# Minibinder variants against a bacterial short-chain alcohol dehydrogenase-like protein

The target was a bacterial short-chain alcohol dehydrogenase-like protein.

Target sequence: MVKDLFSVENKVVCISGSSRGLGKAIAQGFAERGAKVIISSWDREELENTRQEFNSCGLAVESVVLDVQNRADCQRFVSTALEQHGTLDVTICNAGTDIIKPAEQYAENEWDKILDINLRGYYFCAQFAAQHMLSVGCGSIIMTSSIAGSAGIPGLAPYAASKGGINQLVRTMAVEWAQRGVRVNAVAPGYIENIMADVRFDAEDPYQQRVVTFTPMGRRGTVDEFLGAYLFLASDASSYVTGEILYVDGGYHAA

Starting binder: SPKRKDTITDEEYKKLIRSHLKSGDGFEEDIEIDEDNPELRRIFLDFFDARYDRMARRLGRID

This is the structural model for those sequences.
Amino acid sequence: MVKDLFSVENKVVCISGSSRGLGKAIAQGFAERGAKVIISSWDREELENTRQEFNSCGLAVESVVLDVQNRADCQRFVSTALEQHGTLDVTICNAGTDIIKPAEQYAENEWDKILDINLRGYYFCAQFAAQHMLSVGCGSIIMTSSIAGSAGIPGLAPYAASKGGINQLVRTMAVEWAQRGVRVNAVAPGYIENIMADVRFDAEDPYQQRVVTFTPMGRRGTVDEFLGAYLFLASDASSYVTGEILYVDGGYHAA
Amino acid sequence: SPKRKDTITDEEYKKLIRSHLKSGDGFEEDIEIDEDNPELRRIFLDFFDARYDRMARRLGRID
Repeated sequence: MVKDLFSVENKVVCISGSSRGLGKAIAQGFAERGAKVIISSWDREELENTRQEFNSCGLAVESVVLDVQNRADCQRFVSTALEQHGTLDVTICNAGTDIIKPAEQYAENEWDKILDINLRGYYFCAQFAAQHMLSVGCGSIIMTSSIAGSAGIPGLAPYAASKGGINQLVRTMAVEWAQRGVRVNAVAPGYIENIMADVRFDAEDPYQQRVVTFTPMGRRGTVDEFLGAYLFLASDASSYVTGEILYVDGGYHAA
Repeated sequence: SPKRKDTITDEEYKKLIRSHLKSGDGFEEDIEIDEDNPELRRIFLDFFDARYDRMARRLGRID
């Protein structure tokens, strides 16, 4: 019998920032494939709406209100998985924020907000997850990075710093934990179809067609096109992959 | 020739920068853009035009 290397069936999966956008699509895709998913958001109402939506589709998920800036919330996020399911197999750090300004014009509190959510919060969630995963000798931690973590894009200075920091956290944690069965990797998205924002991408607008010339595939990725990278990194198919920054970007960083 | 920063309207610029920058991390509704900032407009459009020109020259579409 050939084992399905890509299966996430019965894996216990925590996903931060999973009540909208990419995180919601990842959570849905994992739950549809038999994973025991814990979704989360700082936004209590949006989180509950997402849980009810999944439940109406036959996807029973657990939910945790989580502000990743709050270390105790990150600890409770992990402990909820342990209390509900007795284990934690995969942690996906995906919550994020940004403030877009010229680099010389950020206020201290704007800088701090971005770093506290995108970098410090990822570290805490990974830290608590790893304490369990190291004790049992297996686990996968996946951090959402960005093409902005390795390419200069104007308006993104503290965001880019946070994602560059994520890339180095991934490498360092992977090296430290490899002998103890815990893998740490990142997915670095390029430009995603933004169906949840106030601004829709209009493929018929000639001016917006210029935006996609940055990407060799000539288009944005749909949120579903990013799911496979997370499934790969969560599953046995990636058992020899650790410390990797996997770019899912339509070729952006290669050009 | 595609539009340049000299011919783009304020409304067109705001659509462009929202479209370009809001999709980078998949958590779009927490993103704040200082879109009325004229320096952001200048540095973003300079970057956008320069990158477009480089790709177009590589593909033989402009001189």

All structures and effects on binding described here were computed, not measured.

1. G24L replaced a glycine in the binder's first helix that had no steady contact with the target. Of the two, the mutant was predicted to bind better than the starting design, and it became the working design. The leucine lay against target I147 and Y191, probably covering a hydrophobic patch that glycine had left bare.

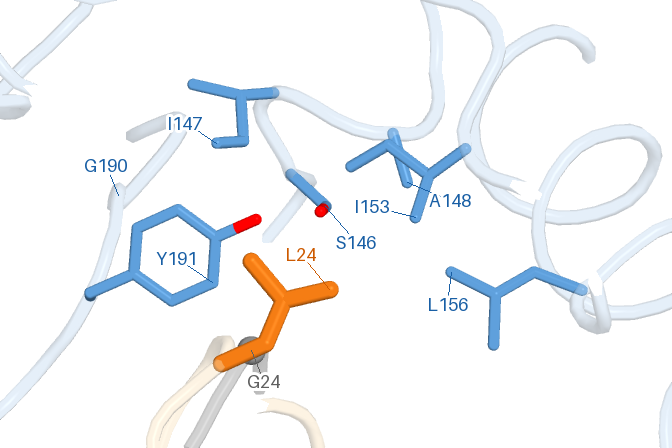
G24L near target I147 and Y191, with the old residue gray, the new one orange and the target's residues blue. The close-ups each come from a single predicted structure, whose polar contacts are dashed; the description keeps to bonds found in a majority of the models.

2. S19A and M55F changed a first-helix serine that hydrogen-bonded to target Q208 and R220, and a second-helix methionine resting on target T213, F214, P216 and A255. Together they compromised predicted affinity and were dropped. Alanine could not make the serine's hydrogen bonds, and phenylalanine no longer touched target P216. Either loss could have been responsible.

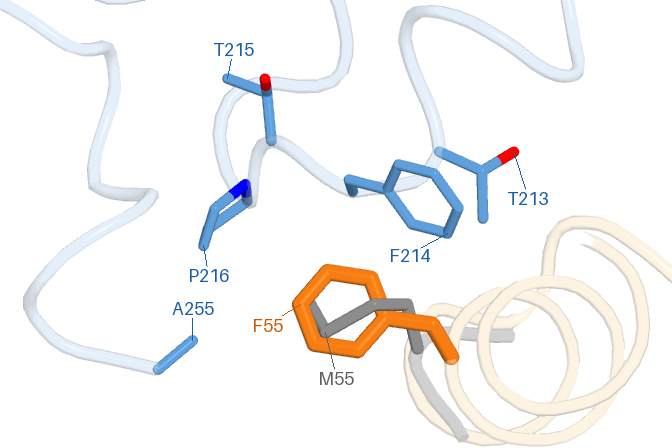
M55F beside target T213, F214, P216 and A255.

3. F47L and F48Y altered neighbors in the second helix, where F47 touched target P154 and F48 sat against target R210, V211 and F214. The binder's modelled grip was greatly loosened, and neither swap was kept. The new side chains could not be placed reliably, so there were no contacts to explain the drop or divide the blame.

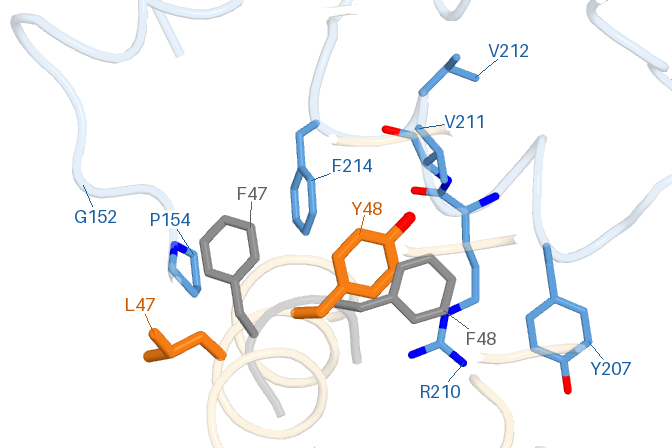
F47L and F48Y with target P154, R210, V211 and F214.

4. E32K reversed a charge on the binder's strand, where the glutamate paired its backbone with target D98 and I100, touched target I99, and formed a salt bridge to target K113 close to target E110. Relative to the working design, the predicted association was about the same, and E32 stayed. Lysine preserved the backbone pairing and the packing, suggesting that these mattered more than the charge.

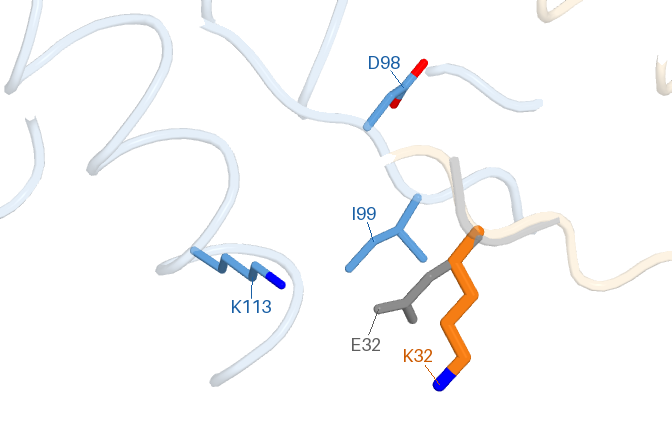
E32K alongside target D98, I99 and K113.

5. Y52L removed a second-helix ring that leaned on target R210 and T213. The working design was the better predicted binder and was retained. Leucine reached the same residues, but binder R51 lost its hydrogen bond to the backbone of target F214. The broader tyrosine may have seated this end of the helix better.

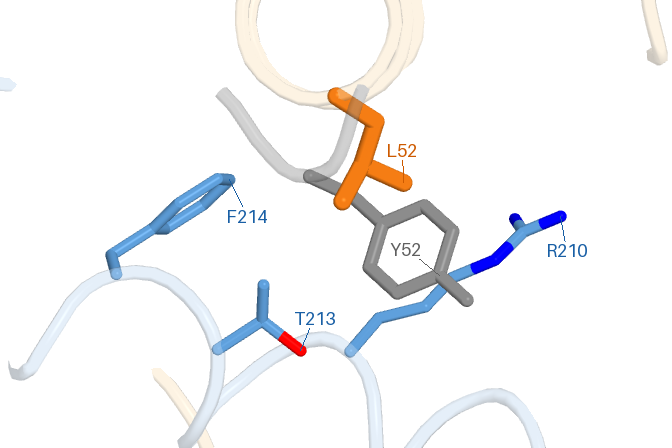
Y52L next to target R210, T213 and F214.

6. L24F enlarged the first-helix leucine that lay on target I147 and Y191. The swap left predicted affinity essentially unchanged and was not adopted. The ring also reached target I153 and L156, but the binder's strand lost backbone pairing with target D98, so gains and losses may have cancelled.

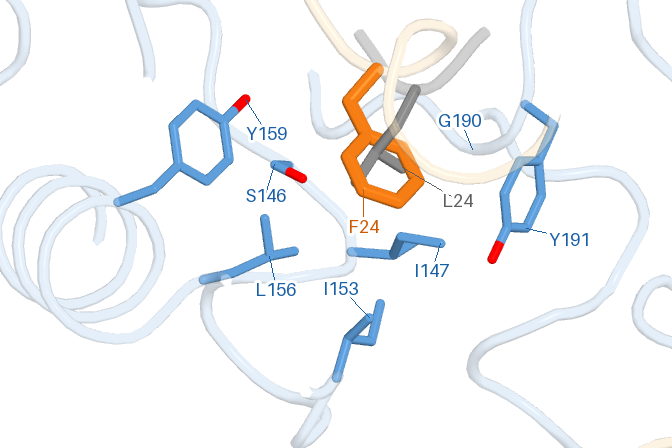
L24F among target I147, I153, L156 and Y191.

7. F48Y and R51V altered the second helix, where F48 touched target R210, V211 and F214, while R51 lay along target F214 and Y252 and hydrogen-bonded to the former's backbone. The computed grip slackened, and both were set aside. Tyrosine traded packing against target V211 for a hydrogen bond to its backbone, and valine kept only the packing on target F214. Both mutants carrying F48Y had fared worse, casting suspicion on the hydroxyl, but neither isolated it.

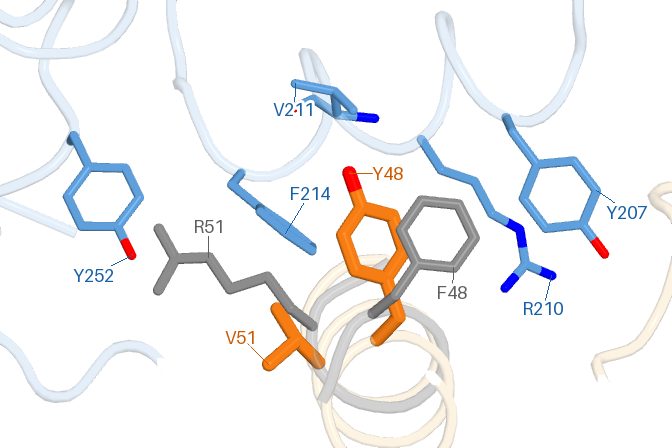
F48Y and R51V with target R210, V211, F214 and Y252.

8. K15M neutralized a first-helix lysine that formed salt bridges with target D202 and D205. This did not appreciably alter the modelled association, and K15 remained. Methionine only grazed target D205, so the bridges apparently contributed little, as is common for ion pairs that compete with water.

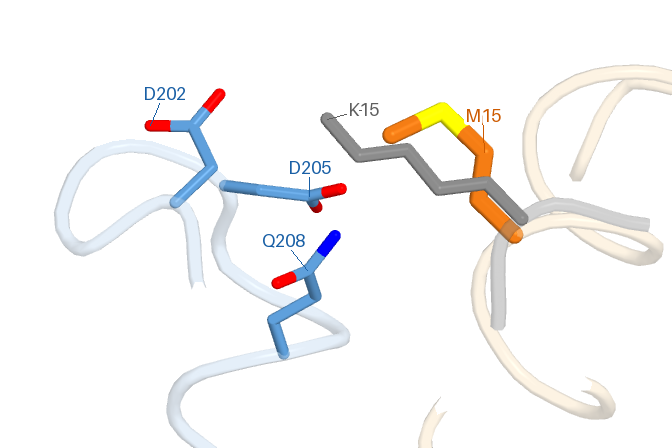
K15M near target D202, D205 and Q208.

9. L21F put a ring in place of a first-helix leucine touching target I100. The mutant came out as the better predicted binder and became the working design. Phenylalanine kept that contact and extended to target L156, probably filling the space between these nonpolar side chains more completely.

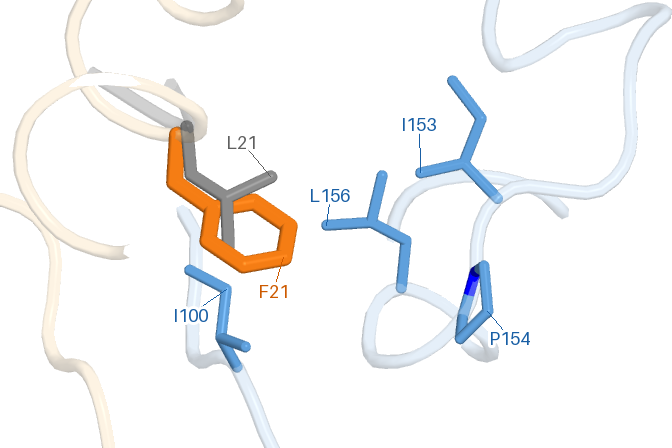
L21F beside target I100 and L156.

10. L16F made the same substitution earlier in that helix, where leucine rested on target Y207. The swap reduced predicted affinity and was discarded. The ring added contacts with target Q208 and V211, but binder E12 and F48 lost their packing against target Y207. The extra bulk may have crowded its neighbors.

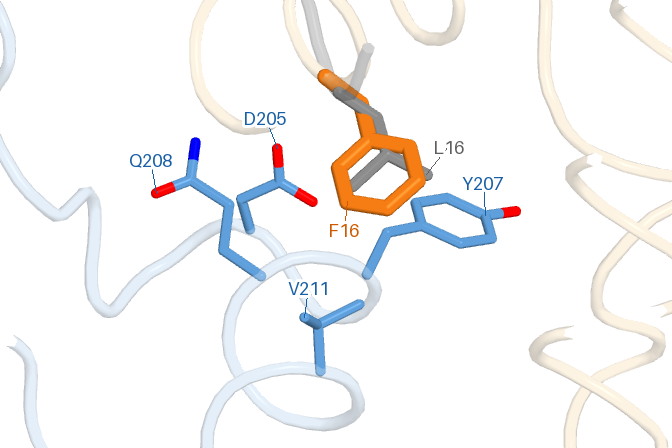
L16F with target Y207, Q208 and V211.

11. R4V and F47W changed a loop arginine with no lasting target contact and the second-helix phenylalanine lying on target I153 and P154. The predicted grip tightened, and both entered the working design. Valine settled against target Y207 and R210, while tryptophan kept the old contacts and added target F214. Better packing at either site could have helped, as could removing a positive charge near target R210, but the swaps were not tested apart.

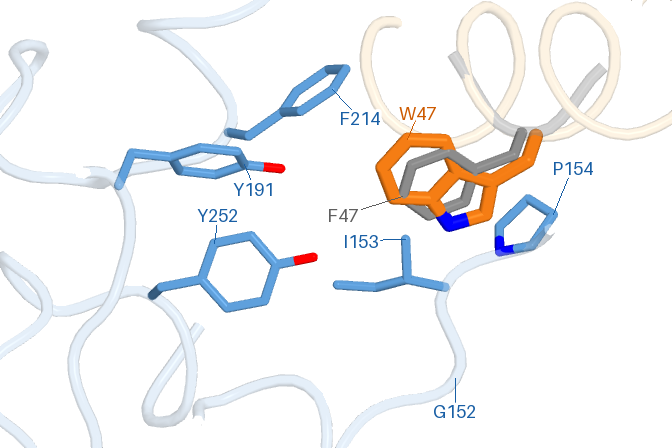
F47W next to target I153, P154 and F214.

12. V4Y and N37L replaced loop residues: the valine on target Y207 and R210, and an asparagine that touched target P102 and hydrogen-bonded to target Q105. Relative to the working design, the pair weakened the computed association and was not kept. Tyrosine gained a hydrogen bond to target R210, while leucine forfeited the one to target Q105. That loss was a plausible cause, though the bulkier tyrosine could also have been at fault.

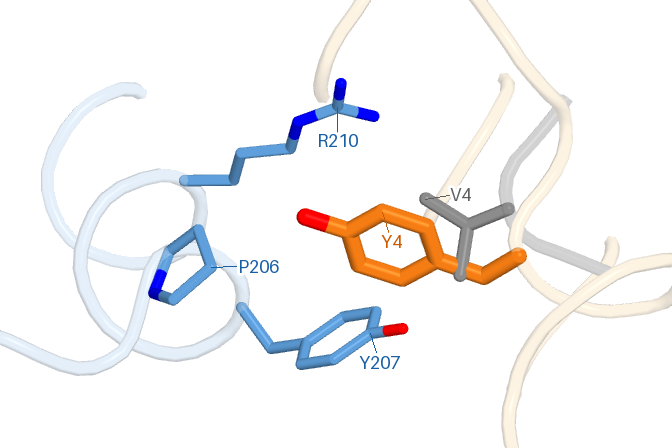
V4Y near target P206, Y207 and R210.

13. D25L replaced a first-helix aspartate that touched target Y159 and sat near target D98, also negatively charged. Of the two designs, the mutant was expected to bind better, and it became the working design. Leucine nestled against target D98, I100 and Y159, probably exchanging repulsion for useful packing. Nearby, binder S23 gained a hydrogen bond to the backbone of target I192, and binder F27 shifted from target A95 and G96 to target L22 and T144.

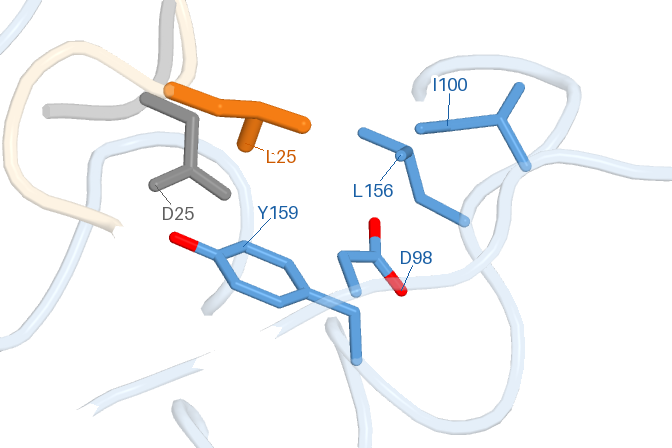
D25L among target D98, I100 and Y159.

14. L24Y substituted the first-helix leucine, which now touched target I147, I153 and Y191. The swap lowered predicted affinity, so leucine stayed. Tyrosine also reached target L156, but binder S23 lost a hydrogen bond to target I192, and binder L25 left target I100. Since phenylalanine had been tolerated, the hydroxyl may have suited this nonpolar patch poorly, or the intervening swaps may have left less room for a ring.

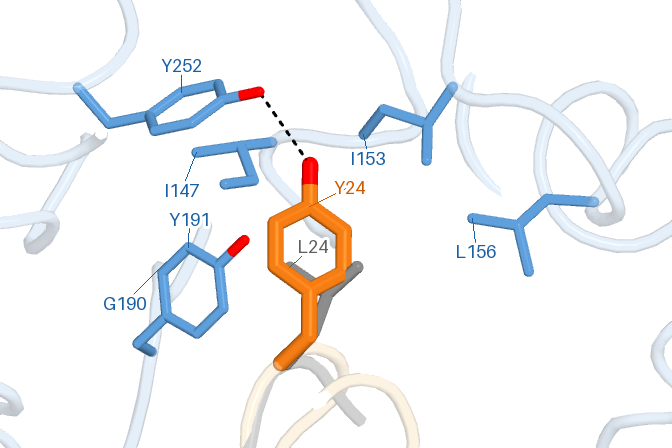
L24Y with target I147, I153, L156 and Y191.

15. G26I added a branched side chain to a loop glycine that only brushed target L22, I192 and N194. The modelled grip loosened, and glycine was retained. Isoleucine contacted target L22, T144 and I192, but binder F27 came away from target I192 and F226, and binder S23 lost a hydrogen bond to target I192. The isoleucine probably competed for space that its aromatic neighbor used better.

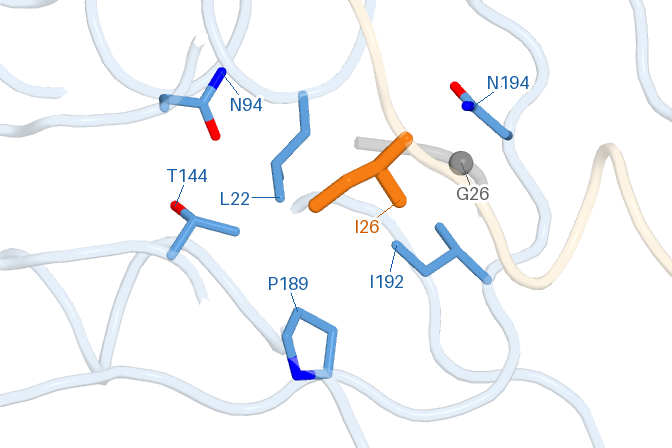
G26I beside target L22, T144, I192 and N194.

The best design overall carried R4V, L21F, G24L, D25L and F47W. It was predicted to bind far better than the starting design, with a confidently modelled interface.

Final binder: SPKVKDTITDEEYKKLIRSHFKSLLGFEEDIEIDEDNPELRRIFLDWFDARYDRMARRLGRID

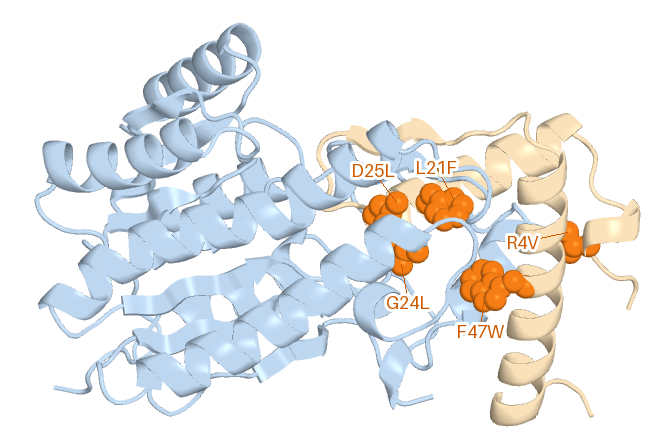
The final complex, with the target pale blue, the binder pale orange and the side chains that differ from the start as orange spheres.

The predictions favored a hydrophobic cluster on the binder's first helix: F21 on target I100 and L156, L24 on target I147, I153 and Y191, and leucine rather than aspartate at position 25, beside target D98. On the second helix they favored aromatic W47, F48 and Y52 over the target surface formed by P154 and R210 to F214, although W47 was only tested together with V4. The best model also paired binder residues 30 to 34 with the backbone of target D98 and I100, and placed binder F27 against target L22, I192 and F226, with glycine preferred to isoleucine just before it.

The charges of binder K15 and E32 appeared dispensable. The hydrogen-bonding S19, N37 and R51 of the binder seemed worth keeping, though each was changed only in a double mutant. The predictions argued against tyrosine at binder position 24, leucine at 52, and extra bulk at 16 or 26, where new contacts came at the expense of neighboring ones.